# Minibinder replacements against an SRPBCC family protein

The target is an SRPBCC family protein from Streptosporangiaceae.

Target sequence: METLTVAVDAQASPERVFAVLTDWPRQQEWMLLTRAWVVAGDGHSRGSRLAAATGVGPLSFVDTMDVTGWRPPHEVEVRHTGRVVRGVGRFHVLPRPDGGSRIVWEENLHVPLGLAGRIGWRVAGPVSAVFLRVSLRRLAALALRA

Starting binder sequence: GDDVLALFAGLGFGFAAVLLEFAAKFAKGIFDLDEVEEVARELFDRFEKAFDKVLDDPEEKKEVAKELRAIKKEFLDNLEELKEEEAQ

Computed backbone of the complex, before any changes:
């Protein structure tokens, strides 16, 4: 199990950040090359199921997730149930004294085991963190404009 | 050659593909740290190109390139330290 954690500060309140973060169809506005939608449930409660497609045209894959934690405006937790991505994702939206937020995105992912897989993660892990951080910066900006 | 950089534009799929390609090269029993360095440099180059194609904002491209170069430097510095230990 490999862990990725990224965080950014946002000027928007926790309520505004959480509203944009969990408006799943809007994910394509901030998450690089990704669009998301609700598969089952209302998308805003534990037990809802979500899907996200990442990629370009026919060269994309679908990740599926169950919402396993829902504590607005501060936390949403998902379990990745797809064929490629497995593990738990968490977003924490923490209040800051100035009325803004600190957005923390944590992914605890199962990487196929093996020496080669673990060595490969030493490159891909930090690069993945860049991708997630760029996406979080976009979320922070979007939440301020919304 | 066969350029799969367009596939890397879909970061989720691209990350899985890169991990599999990286694992396959290491599964050939690559214990030679010079070969590890060569593979790693190729992967960093592919990642930098993929981000450059995905991002539109010039300032964001500049920031990401700087971050990727820092990650690359740290990885290669650690690798060089391992080479020095192996030589002793």
């Amino acid at each position: 199990m490999e862990t990725l954690t990224v965080a950014v500060d946002a000027q928007a309140s926790p309520e505004r950040v959480f509203a944009v973060l969990t408006d799943w169809p809007r994910q394509q506005e901030w998450m690089l090359l990704t669009r998301a939608w609700v598969v089952a449930g209302d998308g805003h409660s534990r037990g809802s199921r979500l899907a996200a497609a990442t990629g370009v045209g026919p060269l994309s894959f679908v990740d599926t997730m169950d919402v396993t934690g829902w504590r607005p405006p501060h936390e949403v937790e998902v379990r990745h149930t797809g064929r490629v991505v497995r593990g738990v994702g968490r977003f924490h939206v923490l209040p800051r004294p100035d009325g803004g937020s600190r957005i923390v995105w944590e992914e605890n992912l199962h990487v196929p085991l093996g020496l080669a897989g673990r060595i490969g993660w030493r490159v891909a892990g930090p690069v993945s963190a860049v991708f997630l951080r760029v996406s979080l910066r976009r979320l922070a900006a979007l939440a301020l404009r919304a | 050659g066969d350029d799969v950089l367009a596939l890397f534009a879909g970061l989720g799929f691209g990350f899985a593909a890169v991990l599999l390609e990286f694992a396959a090269k290491f599964a050939k029993g690559i214990f030679d740290l010079d070969e590890v360095e060569e593979v790693a440099r190729e992967l960093f180059d592919r990642f930098e190109k993929a981000f450059d194609k995905v991002l539109d904002d010039p300032e964001e491209k500049k920031e990401v390139a700087k971050e990727l170069r820092a990650i690359k430097k740290e990885f290669l510095d650690n690798l060089e330290e391992l080479k020095e230990e192996e030589a002793q």

All structures and binding effects here are computed estimates that have yet to be confirmed by experiment.

1. E67→R. In helix 4 of the starting binder, the first parent, E67 forms a salt bridge with target R133 and rests against V130. Of the parent and this mutant, the better predicted binder is the parent, which stays. The mutant cannot be placed reliably on the target, probably because an attractive charge pair becomes a repulsive one.

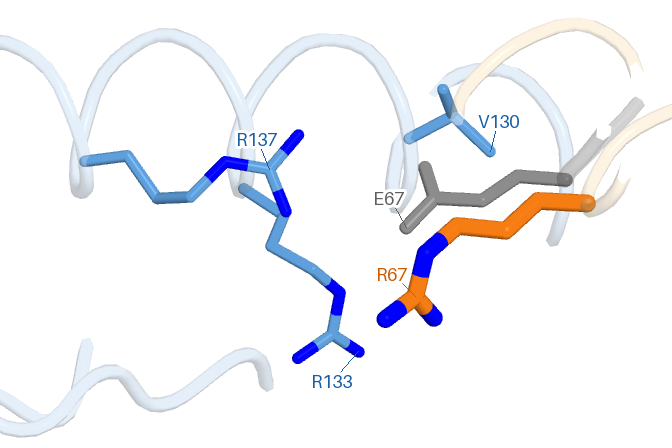
E67→R beside target V130, R133 and R137, with the old side chain gray, the new one orange and target residues blue. Only one of the repeated predictions is pictured each time, with dashes for its possible hydrogen bonds; only those that persist from model to model count as bonds in the text.

2. L11→F. Binder L11, in helix 2, lies against target F131. The replacement leaves predicted binding about where it was and is not kept. The binder repositions, and F11 finds no lasting partner, so the larger ring appears to add nothing in this setting.

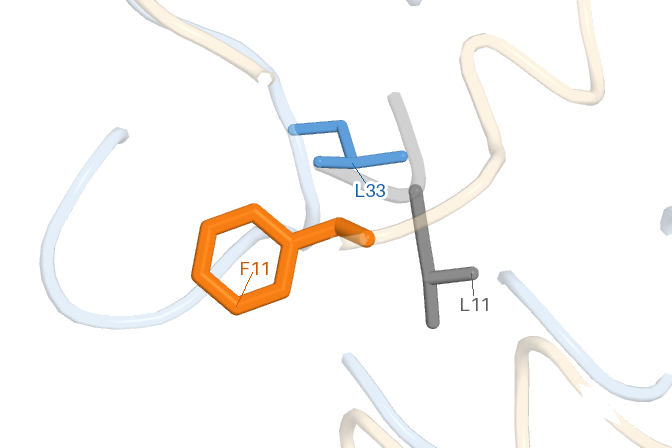
L11→F near target L33, with the old binder overlaid on the new pose.

3. L19→M. Binder L19, in helix 2, contacts target W121 and A124. Bottom line: predicted binding is essentially unaffected, and the parent stays. The pose moves and the more flexible methionine holds no consistent contact, while binder F47 picks up target V123. The loss and gain may cancel.

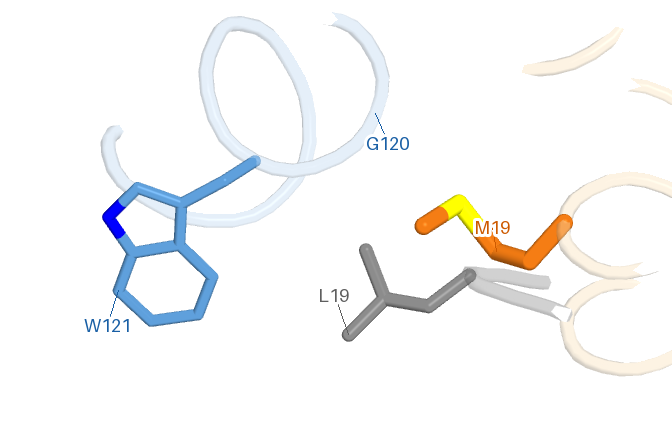
L19→M near target G120 and W121, with the old binder overlaid on the new pose.

4. N78→D. Binder N78, in helix 4, has no persistent contact with the target. Carrying this replacement, the binder is improved in predicted binding and becomes the parent. D78 forms a salt bridge with target R122. In the adjusted pose, binder F75 also meets R122, and binder F13 reaches target Q27 and M65. Aspartate is nearly the same size as asparagine, so the added charge beside an arginine is the likely benefit.

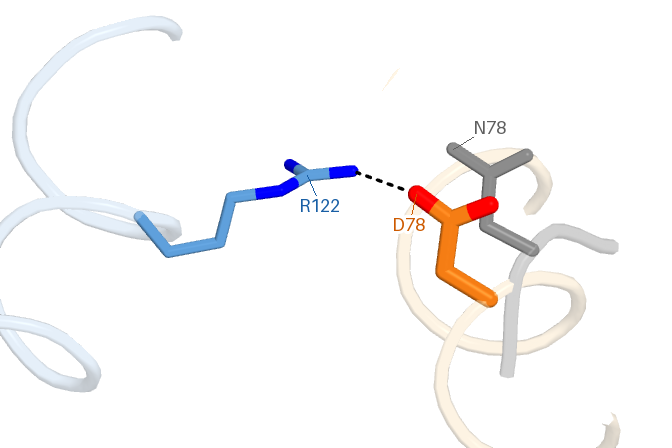
N78→D beside target R122.

5. V54→I. Binder V54, in helix 3, sits against target loop residue L32. Of the two designs, the parent is expected to bind better and is retained. I54 reaches both L32 and L33, but binder F13 loses target Q27. The extra carbon may be hard to fit against this loop without disturbing packing elsewhere.

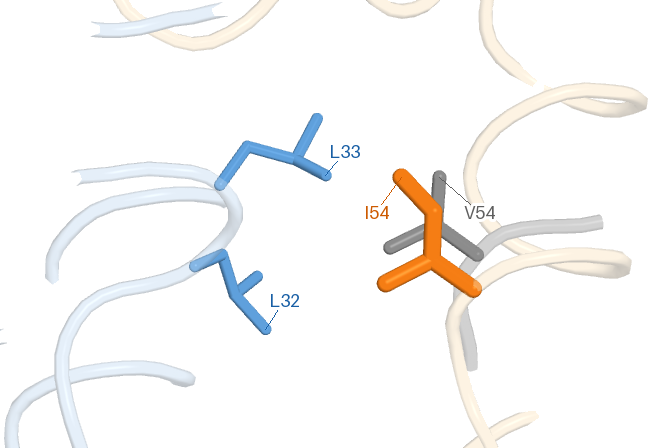
V54→I beside target L32 and L33.

6. E67→R. The charge reversal is now made in the D78 parent, where binder E67 still pairs with target R133. It shifts predicted binding very unfavorably and is dropped. Again no dependable pose emerges. The added salt bridge at D78 apparently cannot make up for a positive charge facing R133.

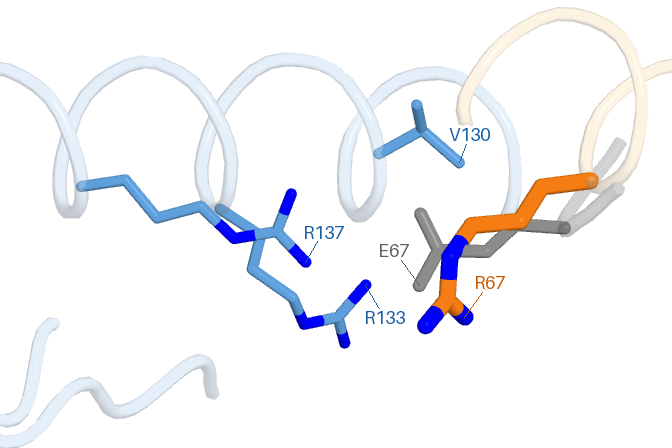
E67→R beside target V130, R133 and R137.

7. L20→F. Binder L20, in helix 2, touches target P112. The bottom line is no real change in computed binding, so L20 stays. The ring spreads across target V111, P112, G117, G120 and W121. The site seems to have room for an aromatic group, but the contacts do not explain why the wider coverage brings no gain.

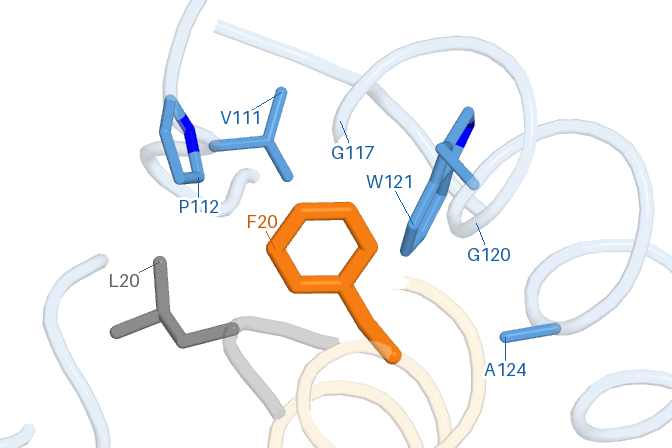
L20→F among target V111, P112, G117, G120, W121 and A124, with the old binder overlaid on the new pose.

8. E60→A. Binder E60, in helix 4, forms a salt bridge with target R138. With alanine there, the binder is severely impaired in predicted binding, and the parent stands. The model settles on no convincing pose. Removing the acid is enough for this effect, with no opposing charge introduced, which suggests that E60 helps anchor the binder.

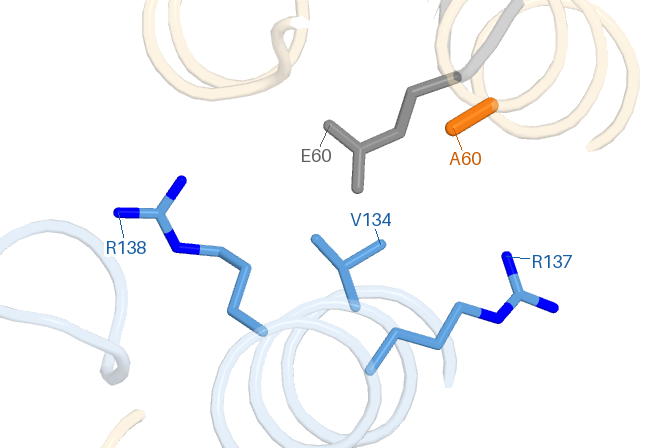
E60→A beside target V134, R137 and R138.

9. F22→L. Binder F22, in helix 2, makes no stable target contact in this parent. Between parent and mutant, the prediction favors the parent, which is kept. L22 makes none either, yet the binder moves: its F13 trades target Q27 and M65 for L4, E107 and L109, and its F15 leaves target S128. The effect may be indirect, with the ring supporting the binder's own helix packing.

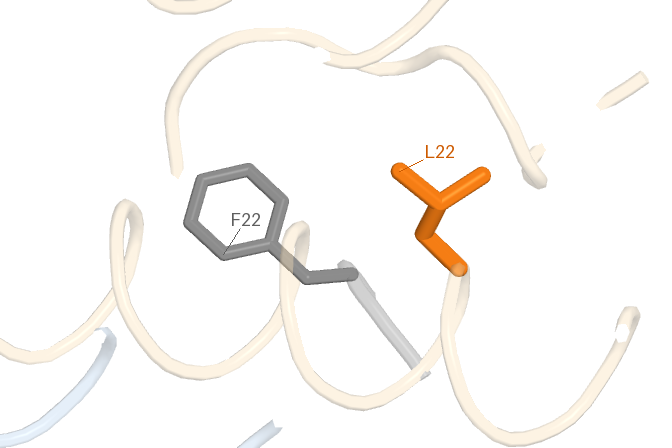
L22 replacing F22, with the old binder overlaid on the new pose and no target residue close enough to draw.

10. L11→N. In this parent, binder L11 contacts target F131, and its backbone hydrogen-bonds to target T54. The replacement shifts predicted binding favorably, and the mutant becomes the parent. N11 only grazes target A52, D63 and H80. As the pose changes, binder I71 gains target V127 and binder F13 loses Q27. The asparagine's own contacts do not account for the gain, which may come from how the binder resettles.

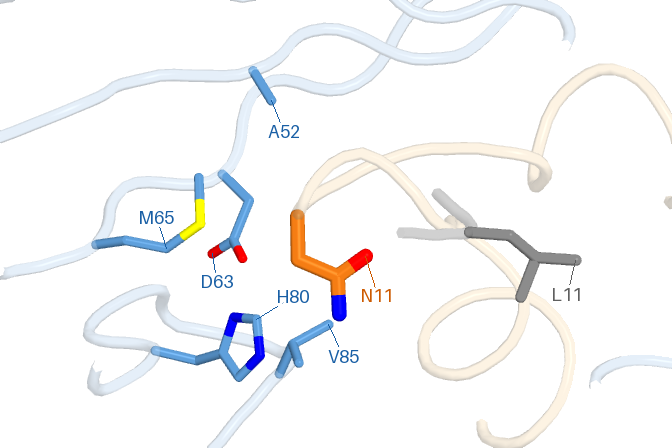
L11→N near target A52, D63, M65, H80 and V85, with the old binder overlaid on the new pose.

11. V54→I. Binder V54 now touches both target L32 and L33. Bottom line: poorer predicted binding, and valine stays. I54 has the same partners, but the pose changes. Binder A17, L19 and L20 gain target V85, V127 and V111, respectively, while binder L19 and F22 come off G120. As in mutant 5, the added bulk seems to unsettle distant packing.

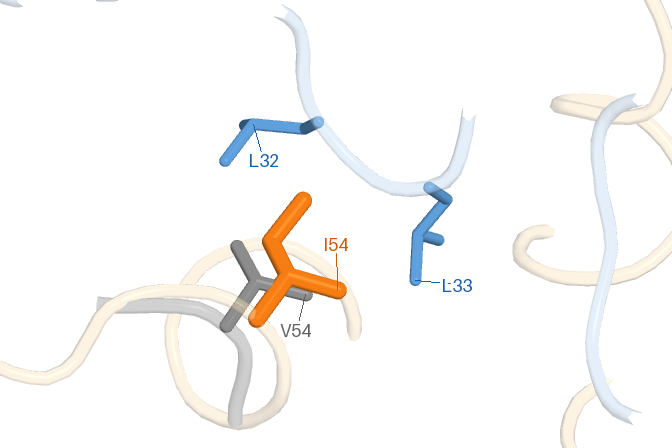
V54→I against target L32 and L33.

12. N11→L + F13→P. In helix 2, binder N11 lightly touches target A52, D63 and H80, and binder F13 skims T54. Carrying both replacements, the binder is impaired in predicted binding, and neither is kept. L11 returns to target F131, while P13 only brushes M31, T34, T54 and D63. Proline can distort a helix, but this mutant also undoes the favorable replacement of mutant 10, so the cause cannot be assigned.

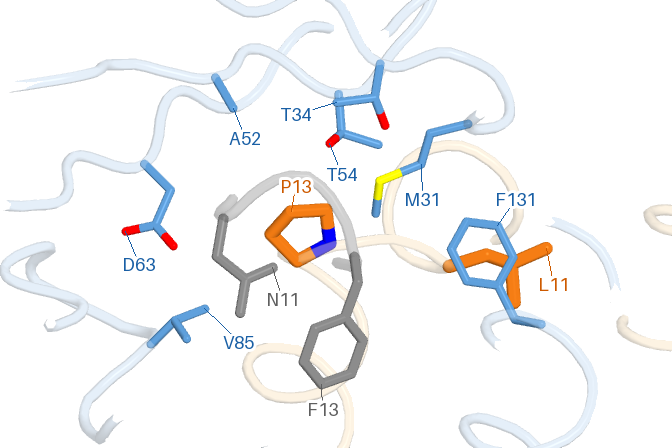
N11→L + F13→P near target M31, T34, A52, T54, D63, V85 and F131.

13. F26→H + E60→L. Binder loop residue F26 rests on target I119, and binder E60 pairs with target R137 in this parent. The parent is by far the better predicted binder and remains in place. H26 holds no regular contact, and L60 barely reaches target V134 and R137. The pose shifts, with binder L19 and F22 leaving target G120 and I71 leaving V127, despite new contacts from binder L20 and A27. Losing the acid is a plausible cause given mutant 8, though the more polar histidine may contribute.

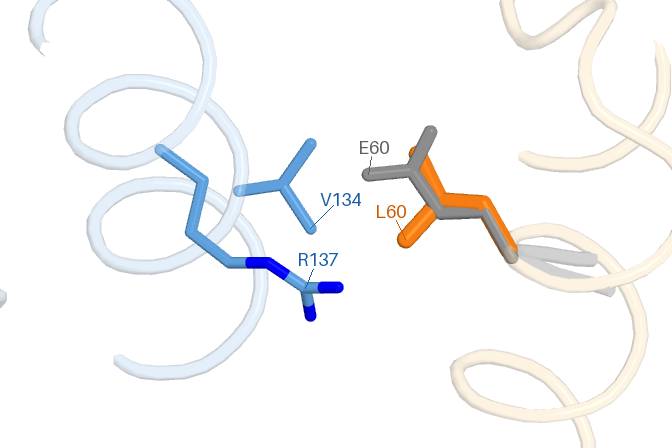
E60→L beside target V134 and R137.

14. N11→T. Binder N11 has only glancing contact with target A52, D63 and H80. Threonine leaves predicted binding roughly where it was and is not adopted. T11 just reaches target L132 in a shifted pose, where binder F15 gains target A124 and D78 packs against R122. Neither small polar residue engages the target much, which may be why they are interchangeable.

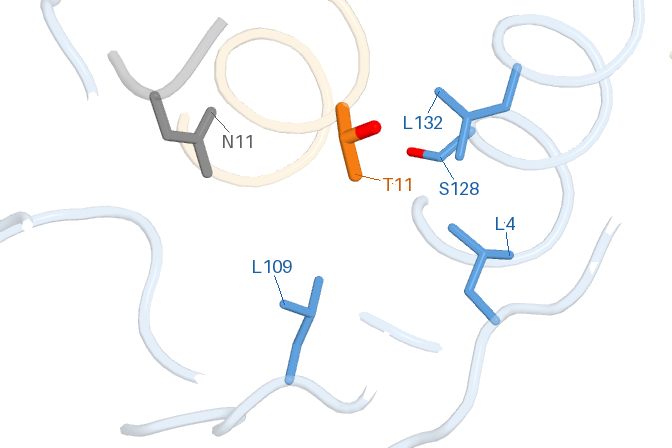
N11→T near target L4, L109, S128 and L132, with the old binder overlaid on the new pose.

15. I71→R. Binder I71, in helix 4, lies on target P126 and V127. The bottom line is weaker predicted binding, so the parent stays. R71 keeps P126 but loses V127. The binder shifts, its F15 leaving target S128 while its L19 and L55 gain contacts. A long, charged side chain probably suits this nonpolar patch less well than a compact hydrophobic one.

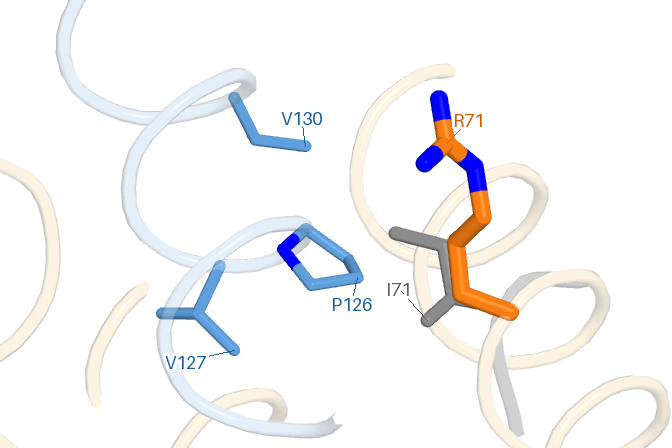
I71→R beside target P126, V127 and V130.

16. N11→F + G12→L. Binder N11 skirts target A52, D63 and H80, and neighboring G12 scarcely touches T54. With this pair, the binder is improved in predicted binding and becomes the parent. F11 nestles against target S128, F131 and L132, and L12 meets V85. The new pose brings binder D3 onto target V56 and L7 onto T54 and G55, while binder F15, F51 and I71 lose S128, V130 and V127, respectively. Added hydrophobic burial is a likely reason, and leucine also favors a helix more than glycine does. Neither replacement can take sole credit, since F11 was neutral only in a different parent and L12 is not tested alone.

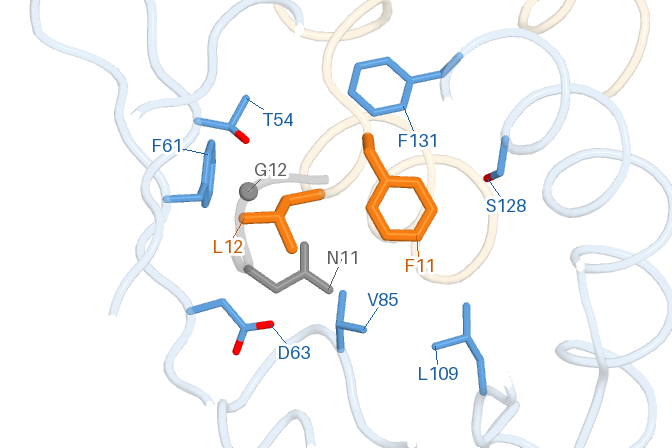
N11→F + G12→L among target T54, F61, D63, V85, L109, S128 and F131, with the old binder overlaid on the new pose.

17. V4→L. Binder V4, in helix 1, makes marginal contact with target L59. Neither design is clearly the better predicted binder, so the parent is kept. L4 sits more fully on L59 and binder F15 gains target A124, but binder F31 loses A116 and the salt bridge from binder E63 to target R137 disappears. These changes may offset one another.

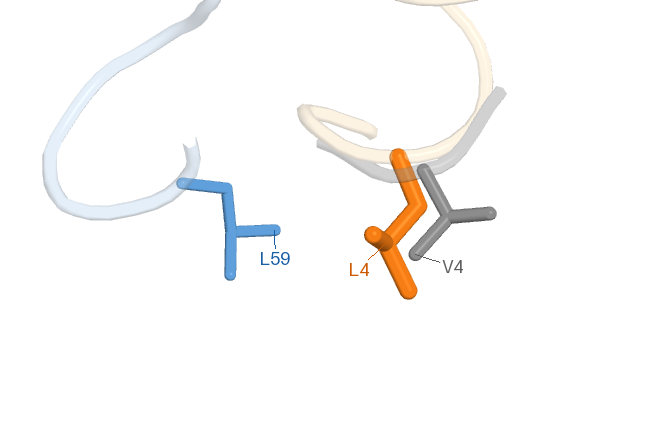
V4→L beside target L59.

18. R46→K. Binder R46, in helix 3, has no sustained target contact. The replacement shifts predicted binding unfavorably and is discarded. K46 also stays clear of the target. Binder L7 loses target T54 and F51 loses L32, while L19 gains P112. Direct contacts do not explain the result, and arginine may matter within the binder itself.

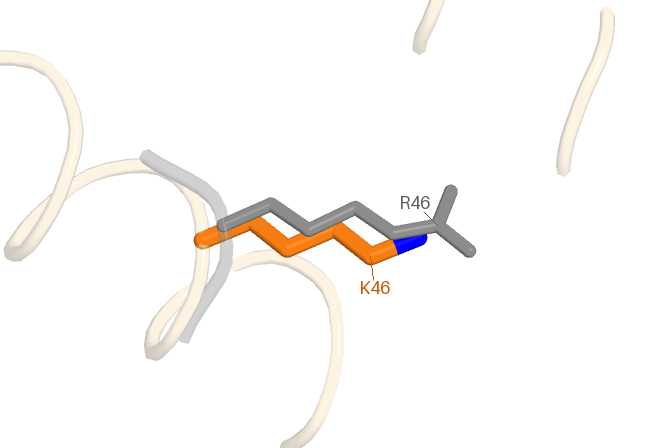
R46→K, with no target residue close enough to draw.

19. L7→I. Binder L7, in helix 1, lies across target T54, G55, V56 and L59. Bottom line: poorer predicted binding, and leucine stays. I7 keeps no reliable contact. The binder moves, gaining contacts through F11, L19 and E60, but its F15 loses target L109 and its F51 and L55 lose L32. Isoleucine branches closer to the backbone, which probably makes it a poorer fit on this strand surface.

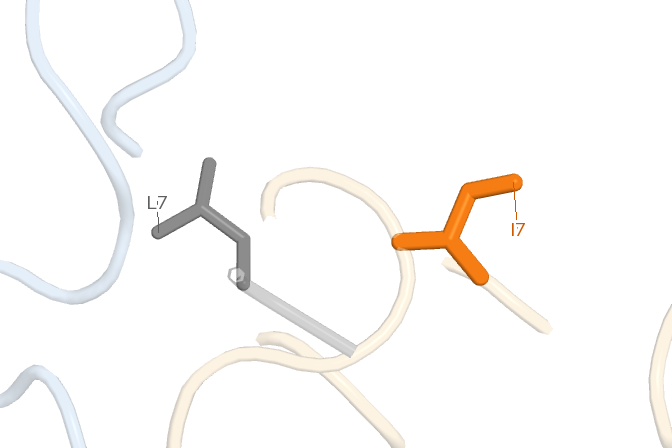
L7→I, with the old binder overlaid on the new pose and no target residue close enough to draw.

The best design overall is mutant 16, which differs from the start by L11→F + G12→L + N78→D. It is predicted to bind far better than the starting binder, and its interface is modelled with confidence.

Final binder sequence: GDDVLALFAGFLFGFAAVLLEFAAKFAKGIFDLDEVEEVARELFDRFEKAFDKVLDDPEEKKEVAKELRAIKKEFLDDLEELKEEEAQ

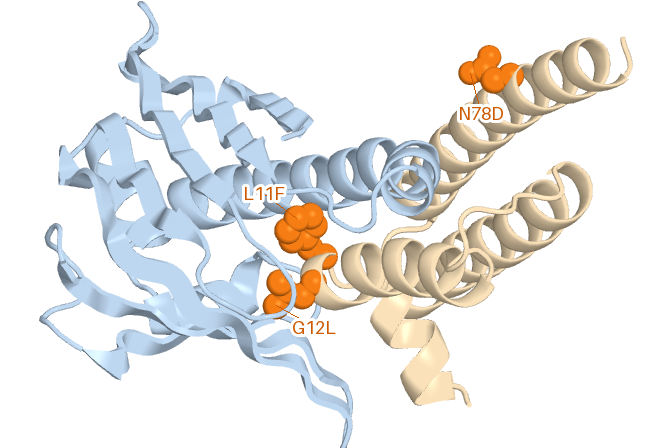
The final complex, with the target pale blue, the binder pale orange and the side chains that differ from the start as orange spheres.

For this target, the predictions favor a broad hydrophobic face lined with acids along helix 4. Binder E60, E63, E67 and D78 pair with target R138, R137, R133 and R122, respectively. The evidence is strongest for keeping acids at 60 and 67 and adding one at 78. E63 is not tested directly.

The favored nonpolar contacts include leucine at binder position 7 on target T54 to L59, and the combination of F11 on F131 and L132 with L12 on V85. Valine is preferred to isoleucine at 54, against the target's L32 and L33 loop, and isoleucine to arginine at 71, against P126. Binder F15, V18, L19, F22, F31, F44, F47, F51, V64, L68 and F75 supply much of the remaining packing, largely along the target's helical stretch from L115 to F131, though most are not varied.

The models disfavor a positive charge at 67 or 71, loss of the acid at 60, and the seemingly mild replacements L7→I, F22→L, R46→K and V54→I. Larger hydrophobic side chains at 4 and 20 add contact without a predicted gain in binding.